The target is the bacterial flagellar protein FlgN: MKSVRGEFVRKLGCLRLELQHLEESLRTNNLSGIEDQSRSIQDLLLDLVKQQRKLTRAEQLSLRPRFASLREDALHSLEVARRILDDSLEAMLVLVKSVQETSGYGRDAQGTSIMVDRKA

The starting design is a minibinder of 69 residues: MTDPGDPADEEWDELRRDISKLAKVAPRFALANTRAGVSEAAEERGDGDDPAEALARLYEILRRVRRAL

The two are predicted to dock like this:
């Protein structure tokens, strides 16, 4: 904890936790949580880059198992986020189509494009 | 640090870039989802704003956000 290596490991743990919090905030559409955790993550990444430069080569090599562990967790969180965004896109598309069908005989546009020149 | 192509260093850099992209786009995505929900719930004819076009714009924003990730 008192060493450069120890502090770097601590911040990697913080990054992992913030990614998990962001994942949950995305799942619940918690806008303030998303904003706060996204800001915290960006600050942590900048700080980690700076601290990584202070590590010796031996320290960097000794941290590879921790990088691998974080990478697995981070990749999982990224995949979850991508799936949540894809689900949101599908829901939004249903709304767009429903409004098109209600507002202007959207059936005429089904083969042409999804949107939007109805009320021009 | 002699390997410009060291796979472990490249994977870490790529991971940091992906996390940074997520952190940059997630607030925009959440805001767009919130606006879509407000537009649907309010689904009134606020005649100055075309709800169908507003939803289509939010959809395109979300699509662009997802593609960046």
């Amino acid at each position: 904890m008192k060493s450069v290596r120890g502090e770097f490991v601590r911040k990697l743990g913080c990054l992992r936790l913030e990614l998990q919090h962001l994942e949950e905030s995305l799942r619940t559409n918690n806008l303030s949580g998303i904003e706060d955790q996204s800001r915290s993550i960006q600050d942590l990444l900048l700080d980690l880059v700076k601290q990584q430069r202070k590590l010796t080569r031996a320290e960097q090599l000794s941290l590879r198992p921790r990088f691998a562990s974080l990478r697995e967790d981070a990749l999982h969180s990224l995949e979850v986020a991508r799936r949540i965004l894809d689900d949101s896109l599908e829901a939004m598309l249903v709304l767009v189509k429903s409004v098109q069908e209600t507002s202007g005989y959207g059936r005429d546009a089904q083969g042409t494009s999804i949107m939007v020149d109805r009320k021009a | 640090m002699t390997d410009p192509g060291d796979p472990a260093d490249e994977e870490w850099d790529e991971l940091r870039r992906d996390i940074s992209k997520l952190a940059k786009v997630a607030p925009r995505f959440a805001l767009a989802n919130t606006r879509a929900g407000v537009s649907e719930a309010a689904e009134e004819r606020g005649d100055g704003d075309d709800p169908a076009e507003a939803l289509a714009r939010l959809y395109e924003i979300l699509r662009r956000v997802r593609r960046a990730l």

The design lays two helices against the helices of FlgN. On its first helix, Trp12, Leu15, Ile19 and Leu22 meet a largely hydrophobic surface, while Glu11 forms a salt bridge with target Arg71. On its second, Leu55, Tyr59 and Leu62 cover the stretch from target Leu89 to Val99, and Arg66 pairs with target Asp86. None of these binders has been made or assayed, so the structures and binding effects are all predictions.

The first mutant carries Asp49Glu and Val65Ala, and its predicted affinity increases. Neither binder position, one in a loop and one on the second helix, touches the target steadily before or after. Alanine generally suits a helix better than valine, but the contacts do not explain the gain. This mutant becomes the parent sequence, the best so far and the basis for further replacements.

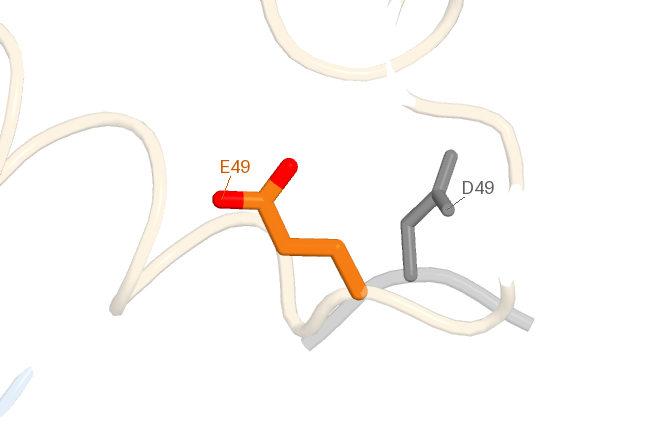
Asp49Glu, with the old binder laid onto the new pose, the old side chain gray and the new one orange; target residues, blue in these close-ups, are too distant to appear. The close-ups each come from a single predicted structure, whose polar contacts are dashed; the discussion ignores those that don't recur across predictions.

With Ala8Phe, Pro27Gln and Phe29Tyr, all on the first helix, the binder is more likely to bind, by the model. Ala8 only grazes target Arg64, whereas the phenylalanine reaches target Gln52, Gln60 and Phe67. Gln27 trades proline's packing for hydrogen bonds to target Glu35 and Gln42. Tyr29 keeps a ring against target Leu85, adds target Ile34 and Ile84, and hydrogen-bonds to target Asn29. The pose also shifts, bringing binder Glu11 into a salt bridge with target Arg64, so no single replacement can take the credit. All three enter the parent sequence.

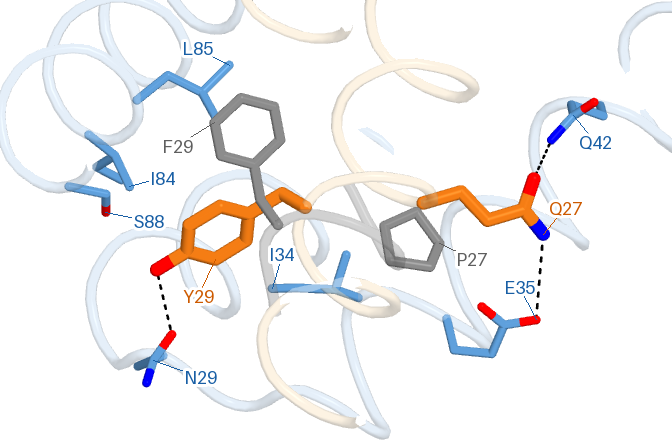
Phe29Tyr and Pro27Gln, with target Asn29, Ile34, Glu35, Gln42, Ile84, Leu85 and Ser88.

Combining Glu14Asp, Leu22Phe, Tyr59Ile and Leu62Val leaves predicted affinity about the same. Asp14 keeps the salt bridge to target Arg71, and the smaller Ile59 and Val62 still lie against target Met92. Phe22 extends the leucine's contacts to target Leu19, Glu23, Leu26 and Ala81, but binder Ile19 loses some packing, which may offset that. The parent sequence stays.

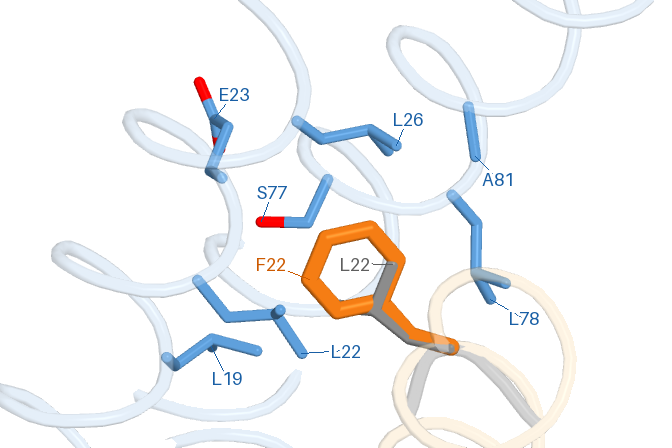
Leu22Phe, with target Leu19, Leu22, Glu23, Leu26, Ser77, Leu78 and Ala81.

Next come Arg16Ile, Ala26Arg, Leu55Met and Tyr59Asp. Predicted affinity decreases sharply, and the mutant is dropped. It has no reliable placement on the target, so only the old contacts offer clues. Binder Ala26 sits against target Leu22, and binder Tyr59 against target Leu89 and Met92. Charges are costly to bury on such nonpolar surfaces, which makes Arg26 and Asp59 the likeliest causes, though neither is tested alone.

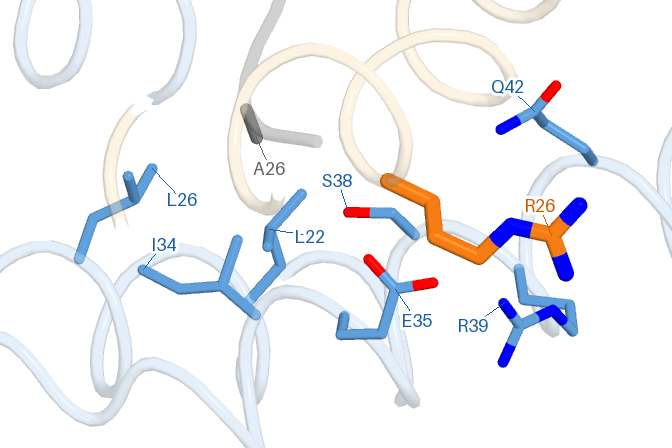
Ala26Arg laid onto the earlier design's pose, with nearby target residues including Leu22, Leu26, Ile34 and Ser38.

Lys24Arg with Ala36Lys makes no real difference to predicted affinity. Binder Lys24 merely brushes target Gln42, and neither new side chain holds a steady contact. These first-helix positions seem exposed enough to accept a charge, and the parent sequence is unchanged.

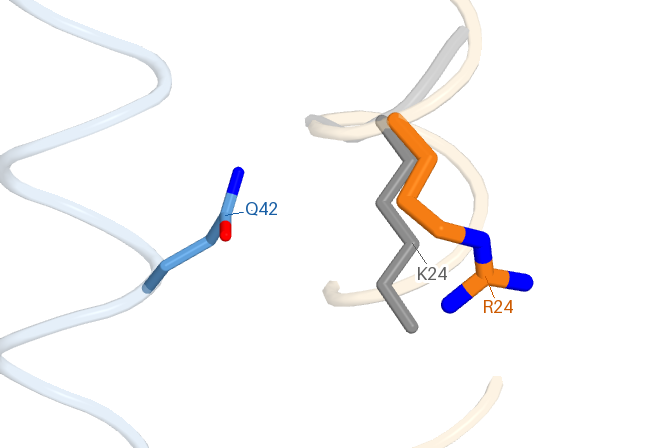
Lys24Arg, with target Gln42.

A mutant bearing Ile19Met, Leu22Phe, Tyr59Arg and Arg66Ser is far less likely to bind, by the model, and is discarded. No dependable pose emerges. In the parent sequence, Ile19 nestles among target Leu15, Leu19 and Leu45, and Arg66 both packs and pairs with target Asp86, roles that these replacements could disturb. Phe22 has already been tolerated. Binder position 59, however, again receives a charge, this time positive, which suggests that its site needs a hydrophobic side chain.

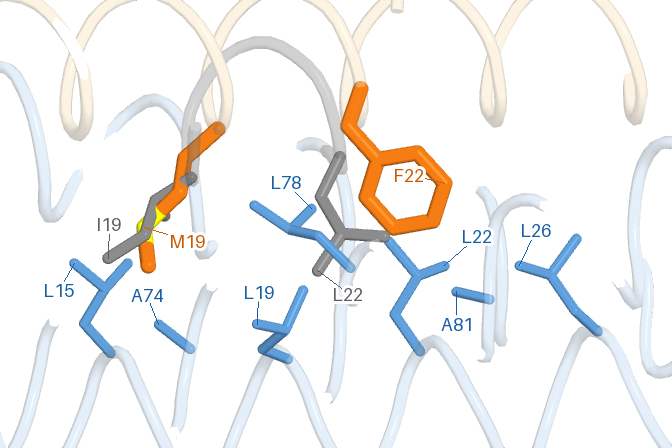
Leu22Phe and Ile19Met, with target Leu15, Leu19, Leu22, Leu26, Ala74, Leu78 and Ala81.

Predicted affinity holds level with Asp9Ser and Ala23Val. Binder position 9 stays clear of the target, and Val23 meets the same target residues as the alanine: Ser38, Ile41 and Gln42. The site apparently has room for a branched side chain without rewarding it here. The parent sequence is retained.

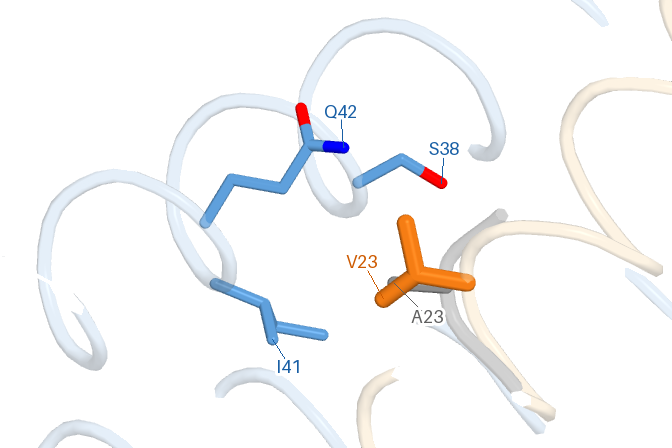
Ala23Val, with target Ser38, Ile41 and Gln42.

Glu14Arg, Gly48Pro and Ala52Leu give a mutant about as likely to bind as the parent sequence, by the model, and it is not adopted. Arg14 turns the salt bridge with target Arg71 into a meeting of like charges, and Pro48 lies in a loop away from the target. On the second helix, Leu52 reaches target Val96, Val99 and Gln100, where alanine hardly makes contact. The effects may cancel, or each may be small.

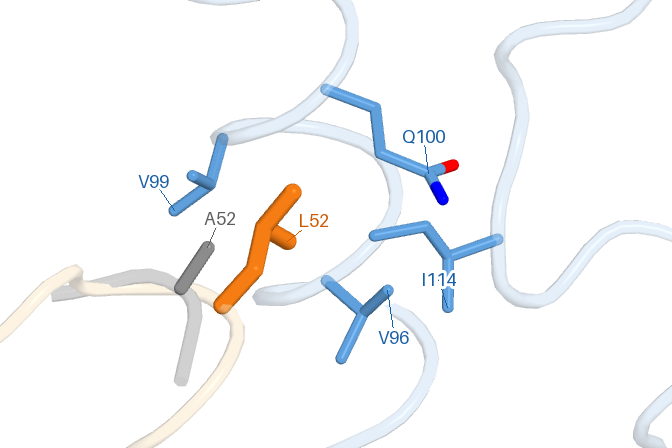
Ala52Leu, with target Val96, Val99, Gln100 and Ile114.

Leu15Met, Leu58Ile and Arg66Met also leave predicted affinity essentially unchanged. Binder Met15 keeps target Phe67 and Leu70, and Ile58 settles against target Met92. Met66 gives up the salt bridge to target Asp86 but escapes the like charge of target Arg82 and preserves the packing. A long side chain may matter more here than its charge. The parent sequence stands.

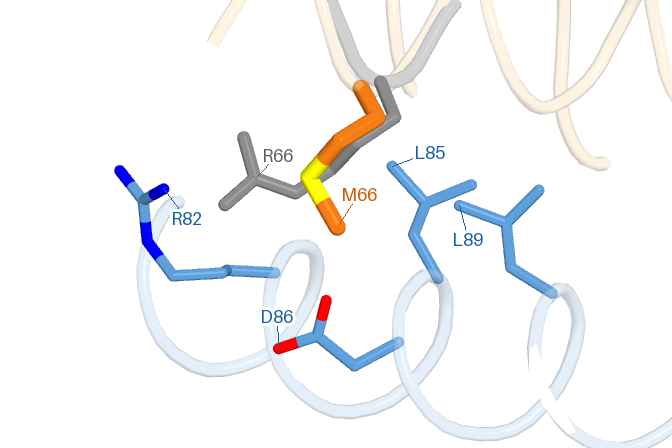
Arg66Met, with target Arg82, Leu85, Asp86 and Leu89.

With Phe8Leu, Ala23Pro and Tyr29Phe, predicted affinity decreases. Leu8 still reaches target Gln60 and Phe67, and Pro23 keeps the alanine's neighbors, but proline lacks the backbone NH that a helix uses for hydrogen bonding. Phe29 retains hydrophobic packing while losing the hydrogen bond to target Asn29. A strained helix or the missing hydroxyl could account for the decline, and the mutant is set aside.

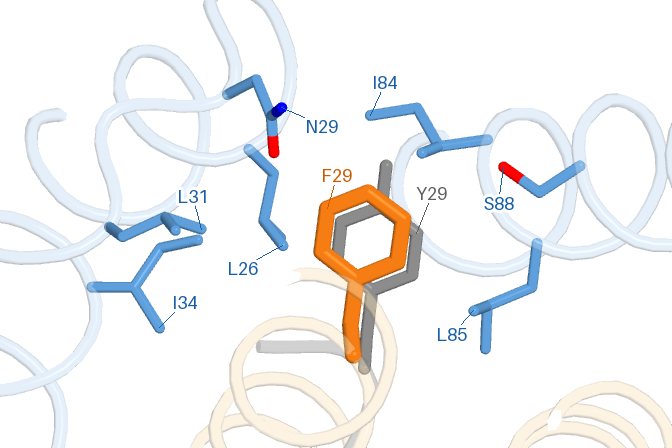
Tyr29Phe, with target residues including Leu26, Asn29, Ile34, Ile84 and Leu85.

The set Glu11Leu, Ala30Glu, Leu58Ala and Arg66Lys has little net effect on predicted affinity. Leu11 exchanges the salt bridge to target Arg64 for packing against target Phe67. Glu30 adds contact with target Leu31 but approaches the like-charged target Glu35. Ala58 touches target Met92, and Lys66 keeps the pairing with target Asp86 while packing less widely. These look like balanced trades, and none is carried forward.

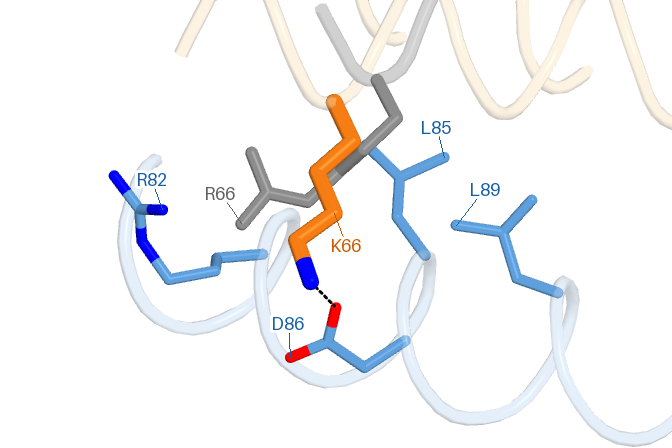
Arg66Lys, with target Arg82, Leu85, Asp86 and Leu89.

Ala23Val, Asn33Met and Ala36Lys together make the design more likely to bind, by the model. Val23 keeps the alanine's contacts, Lys36 just grazes target Met92, and Met33, like the asparagine, rests on target Leu31. Methionine is the better chemical match for a leucine, and the other two replacements have each appeared in neutral mutants. That points to Met33, although the combination may be what counts. This is the new parent sequence.

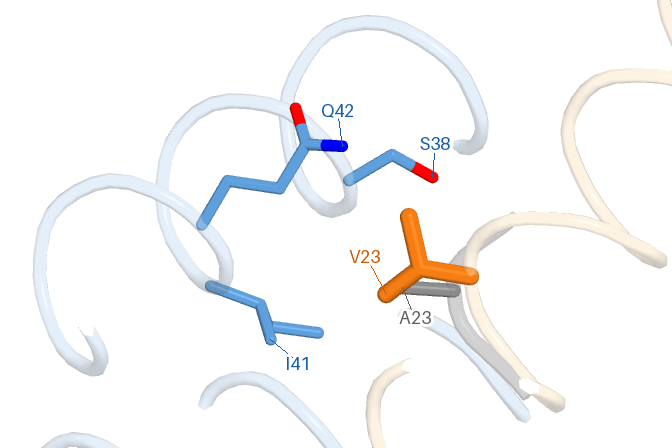
Ala23Val, with target Ser38, Ile41 and Gln42.

Adding Ile19Val, Gly48Pro and Ala52Leu barely moves predicted affinity. The shorter Val19 loses target Leu15 but holds target Leu19 and Leu45. Leu52 again reaches target Val99 and Gln100, and Pro48 stays out of contact. Extra packing at this end of the second helix once more brings no net gain, so the parent sequence remains.

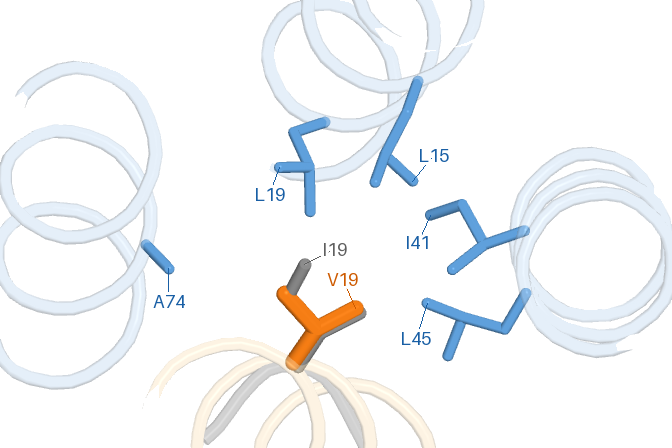
Ile19Val, with target Leu15, Leu19, Ile41, Leu45 and Ala74.

Phe8Ala, Glu11Gly, Ile19Val and Lys21Thr yield a mutant no more or less likely to bind, by the model. Ala8 gives up the ring's contacts and touches target Leu61, Gly11 loses the salt bridge to target Arg64, and Val19 keeps only target Leu45. Thr21 rests on target Leu78, as the lysine does. The contacts do not explain why so much trimming is tolerated, but Phe8 and Glu11 appear dispensable in this setting. The parent sequence is kept.

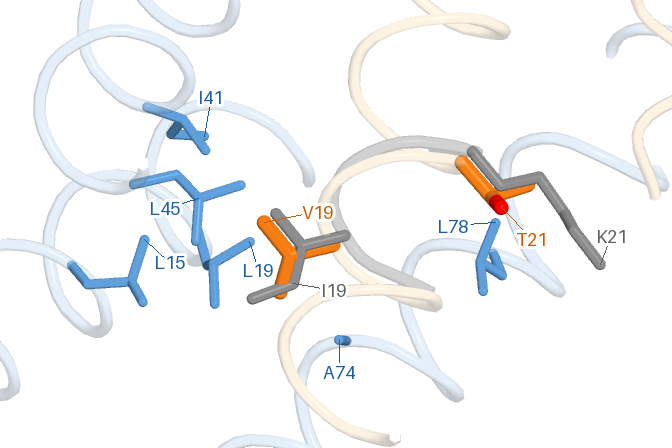
Ile19Val and Lys21Thr, with target Leu15, Leu19, Ile41, Leu45, Ala74 and Leu78.

When Gly48Pro, Ala54Leu, Arg57Glu and Arg67Gly are introduced, predicted affinity increases. None of these loop and second-helix positions contacts the target steadily, before or after, and binder Leu55 and Tyr59 even lose touch with target Met92. The interface offers no explanation, though the binder's own fold or its more negative charge might contribute. All four replacements join the parent sequence.

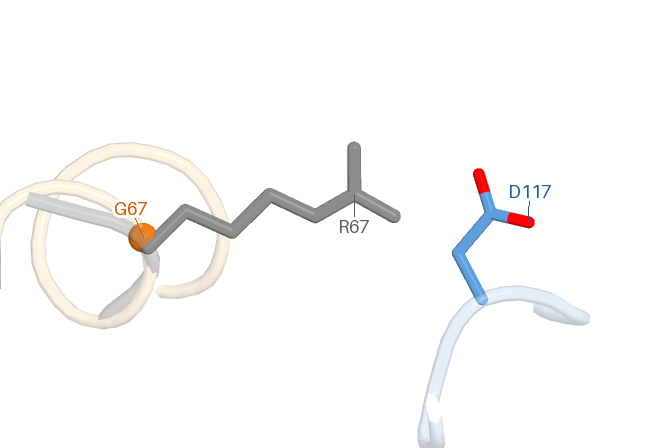
Arg67Gly, with target Asp117.

Glu11Asn, Trp12Phe, Leu22Phe and Ala56Lys leave predicted affinity roughly where it is. Asn11 loses the salt bridge to target Arg64, and Lys56 makes no steady contact. Phe12 preserves the tryptophan's packing against target Phe8, Leu48, Val49, Gln52 and Phe67, so a smaller ring seems sufficient. Binder Phe22 again widens its contacts while binder Ile19 loses some. The mutant does not displace the parent sequence.

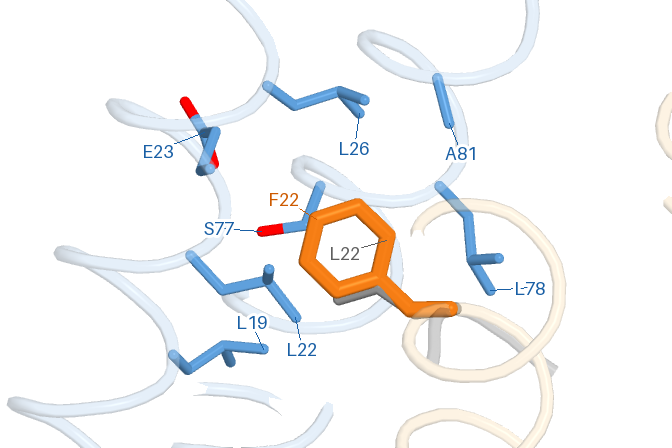
Leu22Phe, with target Leu19, Leu22, Glu23, Leu26, Ser77, Leu78 and Ala81.

The best design overall is thus the parent sequence completed by Gly48Pro, Ala54Leu, Arg57Glu and Arg67Gly. Its interface is modelled with confidence, and it is far more likely to bind than the starting design, by the model.

Its sequence is: MTDPGDPFDEEWDELRRDISKLVKVAQRYALAMTRKGVSEAAEERGDPEDPAELLAELYEILRRARGAL

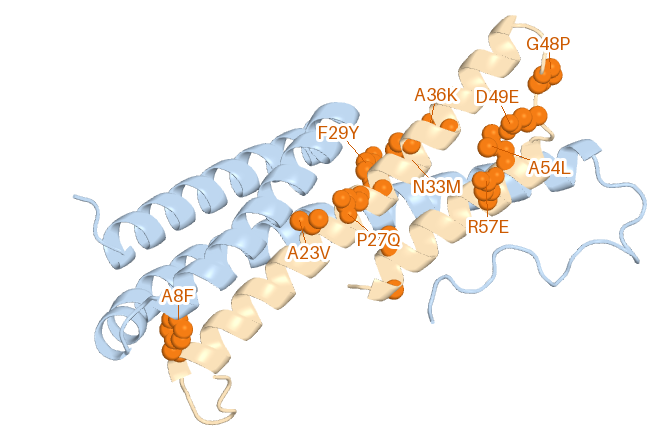
The whole final complex, with the target pale blue, the binder pale orange and side chains that differ from the start as orange spheres.

Against FlgN, the predictions favor a continuous hydrophobic face on the binder's first helix: an aromatic ring at position 12, nonpolar side chains at 15, 19 and 22, and small ones at 23 and 26. Farther along, they favor Tyr29, which packs while hydrogen-bonding to target Asn29, Gln27 beside target Ser38, and Met33 against target Leu31, although each arrives with other replacements. On the second helix, they favor hydrophobic side chains at 55, 59 and 62, facing the stretch from target Leu89 to Val96, and a long one at 66 beside target Leu85 and Asp86.

The salt bridges from binder positions 11, 14 and 66 appear negotiable, and extra bulk at 22 or 52 brings no clear predicted benefit. The replacements to avoid, judging from the combinations that fare worse in the model, are a charge at binder position 26 or 59, proline at 23 and possibly loss of the hydroxyl at 29. Positions outside the interface also deserve attention, since predicted affinity can increase even when no replaced side chain touches the target.